# Minibinder design against a Listeria protein-tyrosine-phosphatase

The target is a protein-tyrosine-phosphatase from Listeria.

Target sequence: MIHVLFVCLGNICRSPMAEGLFKKAVADSGLENKIQVDSAATGTWNLGNAPHEGTQRVLAKHGIDFSEMRARKITQADFTENDYVIGMDAENMADLESFDQGEATVKSLMSFVPDKQEASVPDPYYTGNFDETERLVSEGCHYLLETIKKDYQL

Starting binder: NRLVEELAKNFPVFRKQAMRMYDERQAQQGIPPQEFSEEEQEEQIVKLYESLSPEEQDDFMKIARIARRYHDEEQRRQQ

Modelled complex:
């Protein structure tokens, strides 16, 4: 079983969106029995909260159930339990450096996209633009899935 | 805290974010949300900050820095 963890500051906008969209991509590829997906926060301010309403609208548009998603804090155990730990921007990646990453692959989501490796996924909490974030997250998730399929010969 | 007050005054997205955090903490204690003017919100945000543990204060200031950065980037794009 391959474990993928998406991480952002609050775990209410970008990482729940990535979790839901990636779960759908995995299911659409027939890989739901091989790939497990979760998300977590580097910050503390939204712990216990459901996804932001903008993220809920994106997930609902795709028929994705978010009813049990709740923001949680990333822990040291997450780096043992996950094969991939995926941040959204440079600040997420800096926060992840404070952990013993073990053998987990710890990379930003856009680093998987061939021509956008230095890009960040903008935080729609501040930009207000959930459509732009959805587009970038969807693109990153596509290439992440292709990378995982290649790495594990799926 | 004067810095926290200025951030809440000058960065509306941060002020809204801080007020949502305030309202959520009040709701966890069974206290319904109260309507505040913008000036009253600034005062409540300062009181919230002062009630936080040092670790929570560091997280709070990180959020404020990020909100300021996005605000500054948006202002440059509108020029």
């Amino acid at each position: 079983m391959i474990h993928v963890l998406f991480v952002c500051l609050g775990n209410i906008c970008r990482s729940p969106m990535a979790e839901g969209l990636f779960k759908k991509a995995v299911a659409d590829s027939g890989l739901e029995n091989k790939i497990q997906v979760d998300s977590a926060a580097t910050g503390t301010w939204n712990l216990g909260n459901a996804p932001h309403e903008g993220t809920q609208r994106v997930l609902a548009k795709h028929g994705i159930d978010f009813s049990e998603m709740r923001a949680r804090k990333i822990t040291q155990a997450d780096f043992t339990e996950n094969d991939y730990v995926i941040g959204m921007d440079a600040e997420n990646m800096a926060d992840l450096e404070s952990f013993d990453q073990g053998e987990a692959t710890v990379k930003s989501l856009m680093s998987f996209v061939p021509d956008k490796q230095e890009a960040s996924v903008p935080d729609p909490y501040y930009t207000g633009n959930f459509d732009e974030t959805e587009r970038l997250v969807s693109e990153g998730c596509h290439y992440l899935l292709e990378t995982i399929k290649k790495d594990y010969q799926l | 805290n004067r810095l926290v007050e200025e951030l809440a005054k000058n960065f509306p997205v941060f002020r809204k974010q801080a007020m949502r955090m305030y309202d959520e903490r009040q709701a966890q204690q069974g206290i319904p949300p109260q309507e505040f003017s913008e000036e009253e919100q600034e005062e409540q945000i300062v009181k919230l900050y002062e009630s936080l543990s040092p670790e929570e204060q560091d997280d709070f200031m990180k959020i404020a820095r990020i909100a300021r950065r996005y605000h500054d980037e948006e202002q440059r794009r509108q020029q």

None of these binders has been made or tested, so every structure and binding effect is a prediction.

## 1. E24S, L52Y, F60I

Modeling suggests that with E24S, L52Y and F60I the binder loses affinity relative to the parent (the best design so far, here the starting binder). In the parent, loop residue L52 and helix 4 residue F60 rest against target W45, while E24 in helix 2 grazes target W45 and N49. The variant cannot be placed reliably and is dropped. Disturbed packing around the tryptophan is a plausible cause.

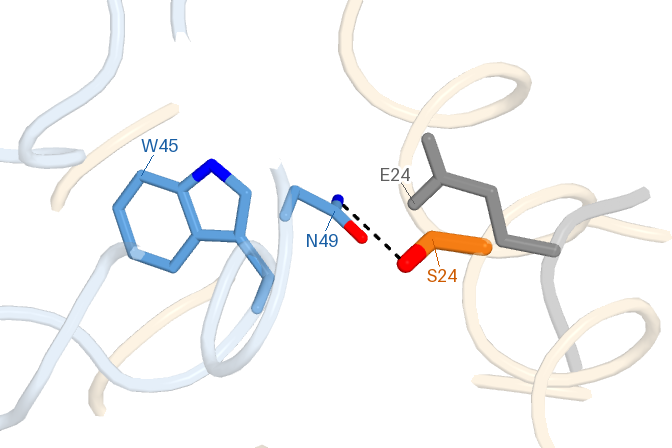
E24S near target W45 and N49, with the old side chain gray, the new one orange and target residues blue. Here and below, any dashes link polar atoms that lie close in one sampled model; the description keeps to bonds found in a majority of the models.

## 2. K62R, I66R

What the K62R/I66R variant is predicted to do to binding is reduce it. In the parent's helix 4, K62 forms a salt bridge with target D95, and I66 lies against target E91 and Y126. Two bulky cations a turn apart may be hard to fit even beside acidic residues, but the variant's placement is too uncertain to tell. The parent stays.

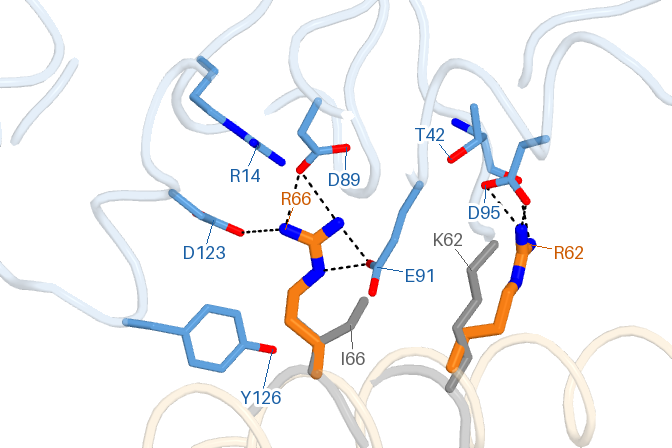
I66R and K62R with target R14, T42, D89, E91, D95, D123 and Y126.

## 3. E56L, I66Q

Against the target, the E56L/I66Q form is predicted to perform better than the parent. In helix 4, Q66 keeps the contact with target Y126, reaches target L9 and hydrogen-bonds to target D123. L56 only brushes target T44 and W45, though a nonpolar side chain may suit that ring better than glutamate.

Binder K62 trades its bridge to target D95 for a hydrogen bond to the target T42 backbone, while binder F11 gains target Y126 and binder R69 pairs with target D89. Neither change can be credited alone, and both carry forward.

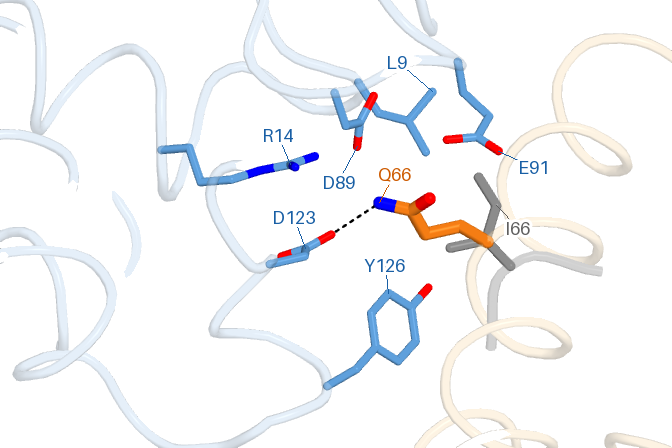
I66Q with target L9, R14, D89, E91, D123 and Y126.

## 4. D58E, D72E

Modeling suggests that with D58E and D72E the binder gains affinity. Both changes lengthen an acidic side chain in helix 4. Neither position holds a steady target contact before or after, so the contacts do not explain the gain. Both join the parent.

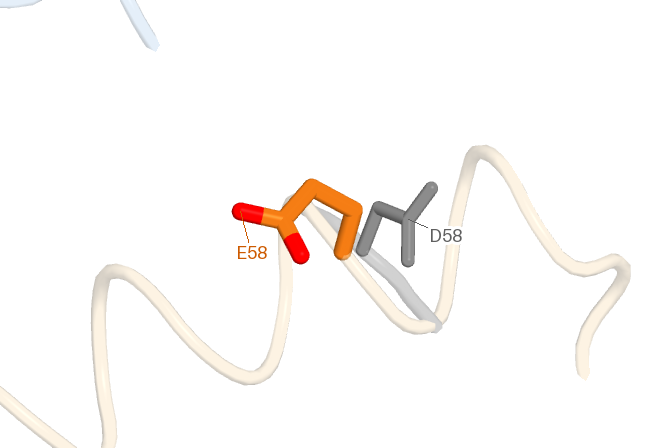
D58E, with no target residue close enough to draw.

## 5. E6A, K62R, H71Q

The predicted effect of the E6A/K62R/H71Q variant on binding is to reduce it sharply. Binder E6 (helix 1) and H71 (helix 4) have no lasting target contacts. K62 in this parent touches target L9, hydrogen-bonds to the T42 backbone and again bridges to D95. That makes K62R the natural suspect, although the variant yields no dependable pose. The parent stays.

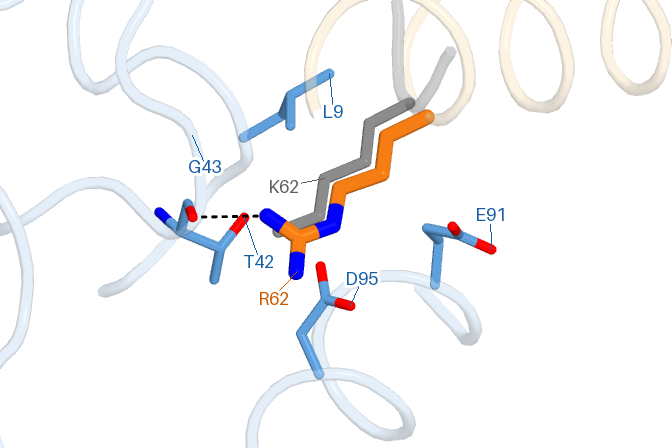
K62R with target L9, T42, G43, E91 and D95.

## 6. K62R

The form with K62R alone is expected to perform far worse than the parent. Again no reliable pose emerges, and the change is dropped. Arginine keeps the positive charge, so its broad guanidinium group may fit poorly where this parent's lysine meets target L9, T42 and D95.

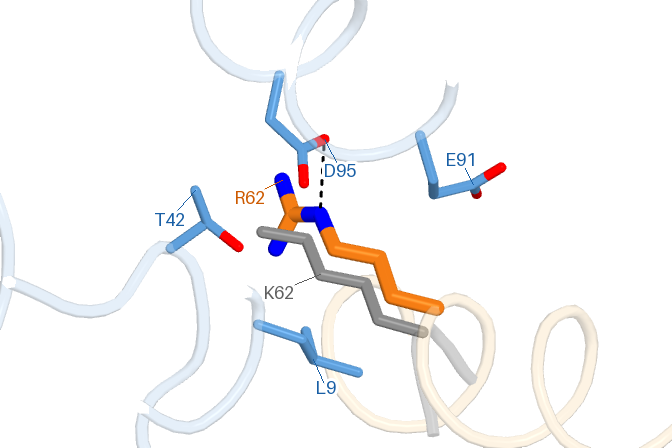
K62R with target L9, T42, E91 and D95.

## 7. E50D, K62R

Modeling suggests that with E50D and K62R the binder loses much of its affinity. Binder position 50, in helix 3, engages the target in neither form. R62 keeps target L9 and the D95 salt bridge but lacks the hydrogen bond to the T42 backbone, which may account for part of the loss. Binder Q66 gains a hydrogen bond to target D89, but the parent stays.

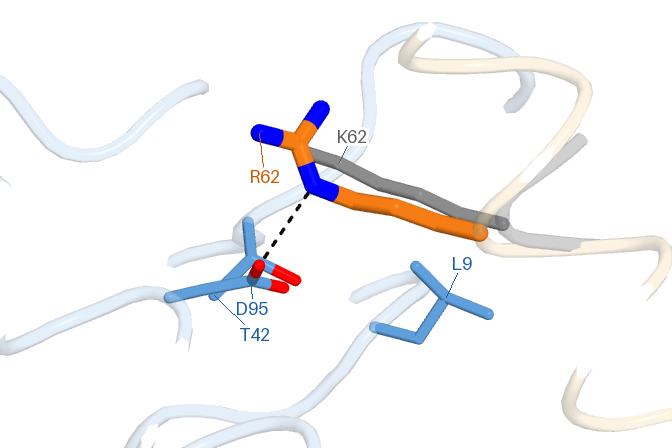
K62R with target L9, T42 and D95.

## 8. E50D

What E50D alone does to predicted binding is reduce it. Neither the glutamate nor the shorter aspartate makes a steady target contact, so the interface offers no explanation. The binder keeps E50.

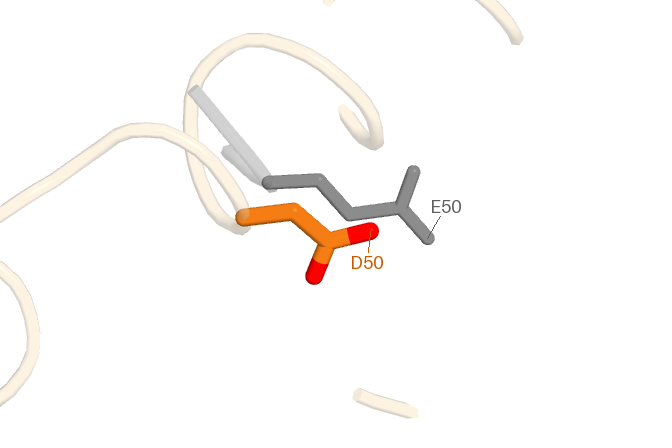
E50D, with no target residue close enough to draw.

## 9. F11E

Against the target, the F11E form is computed to perform better than the parent. Binder loop residue F11 leans on target Y126, whereas E11 has no stable contact. In helix 2, V13 leaves target Y125 and Y126, Q17 exchanges packing on Y125 for a hydrogen bond, and R20 settles against Y125 and bonds to its backbone. The benefit may come from this more polar grip on the tyrosine. F11E carries forward.

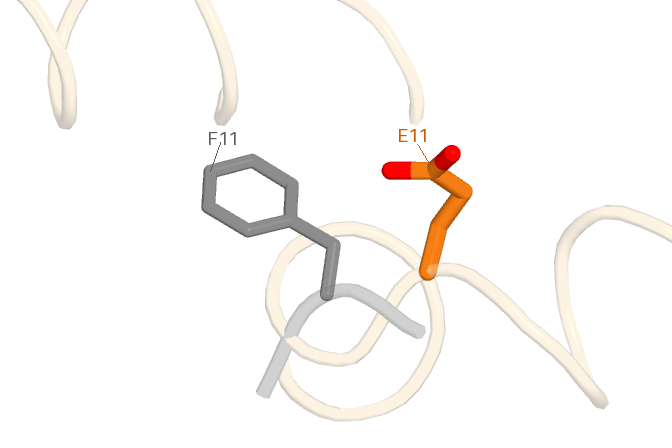
F11E, with the old binder laid onto the new pose and no target residue close enough to draw.

## 10. Q66N

Modeling suggests that with Q66N the binder retains about the same affinity. Binder Q66 now hydrogen-bonds to target E91 and lies against target Y126, and the shorter amide does both as well. Binder Q17 loses its packing on Y126 at no evident net cost. The parent keeps Q66.

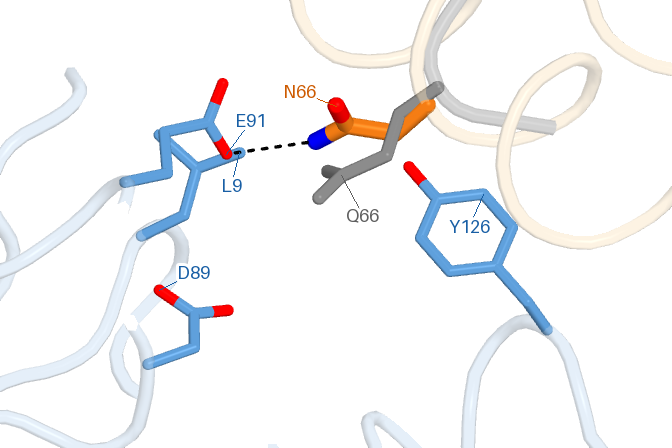
Q66N with target L9, D89, E91 and Y126.

## 11. M21V, K62M

What the M21V/K62M variant is expected to do to binding is weaken it greatly. In the parent, M21 in helix 2 rests on target W45, and K62 contacts target L9 and D95. Valine has less reach than M21, and a neutral methionine at 62 cannot form the salt bridge. Either could matter, but there is no trustworthy pose to inspect. Both are dropped.

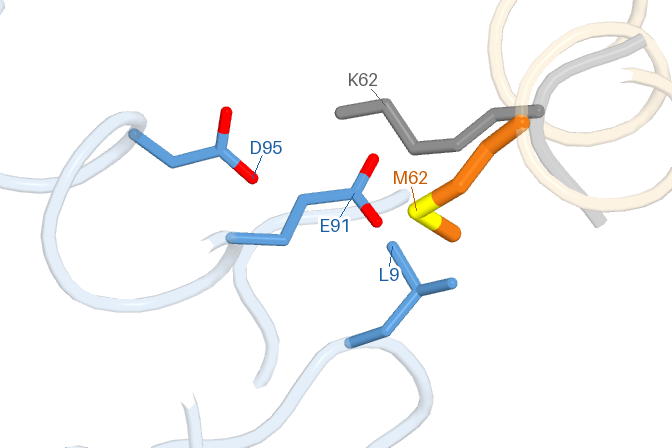
K62M, with the variant laid onto the earlier design's pose, near target L9, E91 and D95.

## 12. Y70I

The Y70I form is predicted to perform far worse than the parent. Binder Y70, in helix 4, lies across target D123, Y126 and T127 and hydrogen-bonds to the D123 backbone. Isoleucine retains only Y126, and binder Q66 loses its bond to target E91. The site appears to need tyrosine's broad ring, its hydroxyl or both, and Y70 stays.

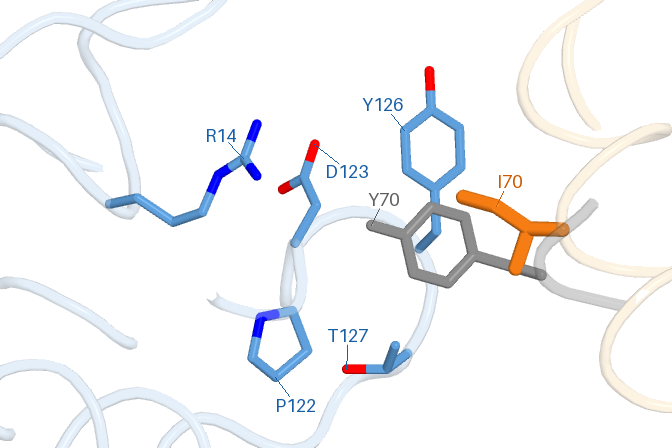
Y70I with target R14, P122, D123, Y126 and T127.

## 13. R20K

Modeling suggests that R20K costs the binder a great deal of affinity. R20 holds target Y125 through packing and a bond to its backbone, while K20 makes no steady contact. Binder Q17 and E24 also lose their hydrogen bonds to Y125, with Q17 now bonding to target Y126 and binder V13 returning to that ring. Arginine seems to help hold helix 2 in position in this parent, and it stays.

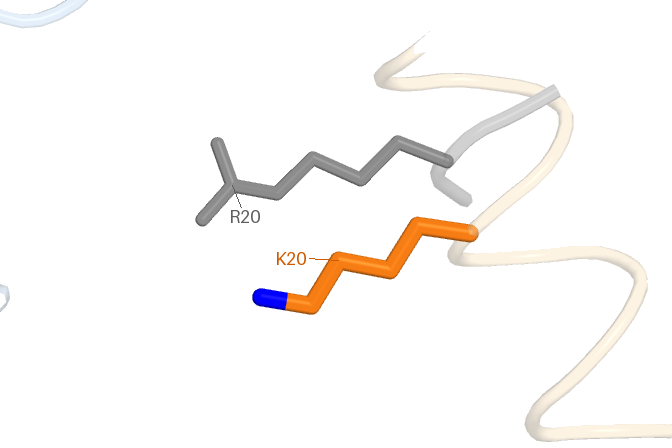
R20K, with the old binder laid onto the new pose and no target residue close enough to draw.

## 14. E6A, K62R, Q66I

The predicted effect of the E6A/K62R/Q66I variant on binding is to improve it. Binder position 6 still has no steady contact, and R62 matches the lysine's contacts with target L9 and D95. I66 replaces the hydrogen bond to target E91 with packing and keeps target Y126, while binder Q17 slips off Y126. All three changes carry forward, with none isolated as the cause.

K62R is harmful in trial 6, so its effect appears to depend on context. Here its neighbor is I66, F11E is present, and the lysine it replaces already lacks the bond to target T42.

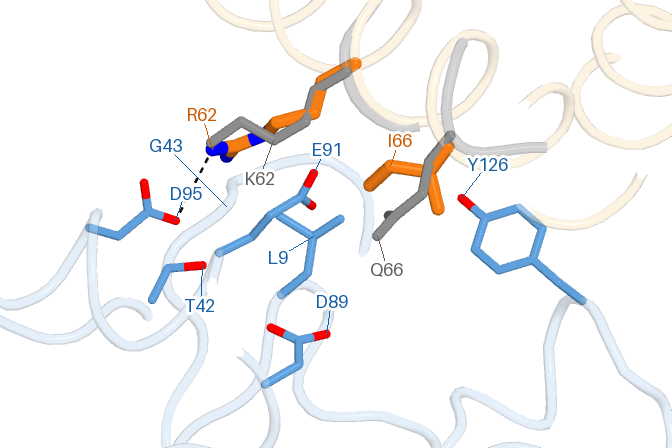
Q66I and K62R with target L9, T42, G43, D89, E91, D95 and Y126.

## 15. L56E, I66R

Against the target, the L56E/I66R form is expected to perform worse than the parent. Binder L56 now sits against target T44 and W45, which E56 only skims. R66 keeps target Y126 and bridges to target E91 and D123, but it also approaches the positive target R14. That repulsion, the lost leucine packing or both may outweigh the new salt bridges. The parent stays.

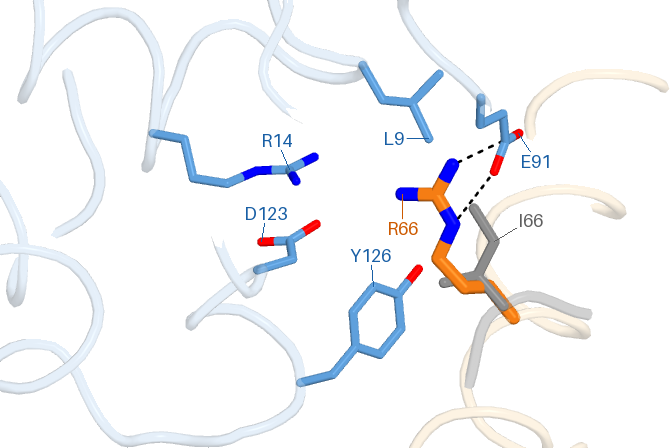
I66R with target L9, R14, E91, D123 and Y126.

## 16. Q17A, M21A, Q28L

Modeling suggests a large loss of affinity with Q17A, M21A and Q28L, all in helix 2. A17 cannot keep the hydrogen bond to target Y125, A21 still meets target W45 but offers less surface, and L28 loses a glancing contact with target N49. Binder E24 gains a hydrogen bond to W45. The shortened side chains are likely contributors, though their effects cannot be separated, and the parent stays.

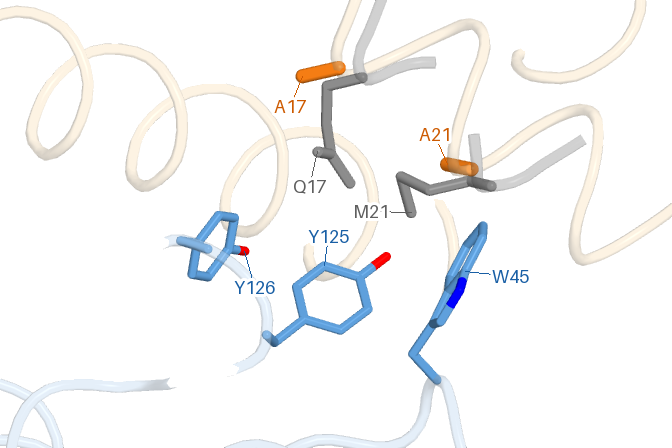
M21A and Q17A with target W45, Y125 and Y126.

## 17. R20K, L48F, I63R

What the R20K/L48F/I63R variant does to predicted binding is reduce it. This time K20 preserves the contacts with target Y125, and F48 in helix 3 newly reaches target W45. In helix 4, R63 keeps W45 and its backbone hydrogen bond to target Y126, but packs against target L9 in place of Y126. Binder R25 and D59 gain bonds to the W45 backbone.

These contacts do not readily explain the loss, although putting a charge between nonpolar target residues may be costly. None of the changes is kept.

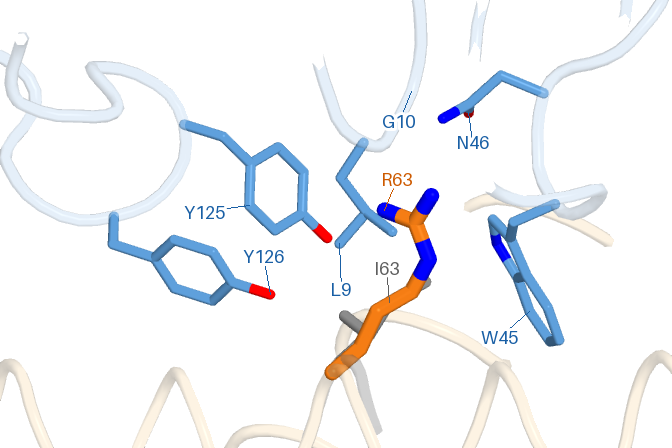
I63R with target L9, G10, W45, N46, Y125 and Y126.

## The resulting design

The best design comes from trial 14 and is predicted to bind far better than the start. It carries E6A, F11E, E56L, D58E, K62R and D72E, with position 66 back at isoleucine.

Final binder: NRLVEALAKNEPVFRKQAMRMYDERQAQQGIPPQEFSEEEQEEQIVKLYESLSPELQEDFMRIARIARRYHEEEQRRQQ

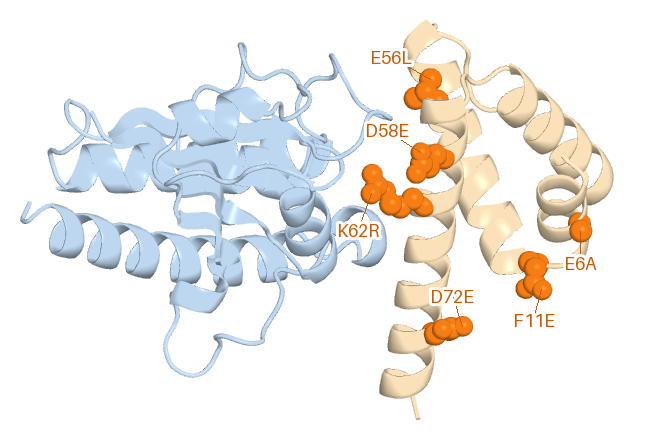
The whole final complex, with the target pale blue, the binder pale orange and side chains that differ from the start as orange spheres.

## What this target wants

The predictions favor a largely nonpolar surround for target W45, supplied by binder M21, L52, L56, F60 and I63, with D59 hydrogen-bonding to target T44 alongside. Target Y126 is covered by binder I63, I66, A67 and Y70, and that tyrosine also bonds to the target D123 backbone. At target Y125, they favor long hydrogen-bonding side chains: binder Q17, R20 and E24.

Cations at binder positions 62 and 69 pair with target D95 and E91, respectively. Lysine is favored at 62 beside Q66, while arginine succeeds only in a design that also has I66. Position 66 accommodates isoleucine or a neutral amide.

The predictions argue against isoleucine at binder position 70 and lysine at 20. They also disfavor the tested combinations that put arginine at 63 or 66, remove the charge at 62 or shrink the side chains around target W45. Added contacts do not guarantee better predicted binding, and positions without steady contacts, such as binder E50, can still affect it.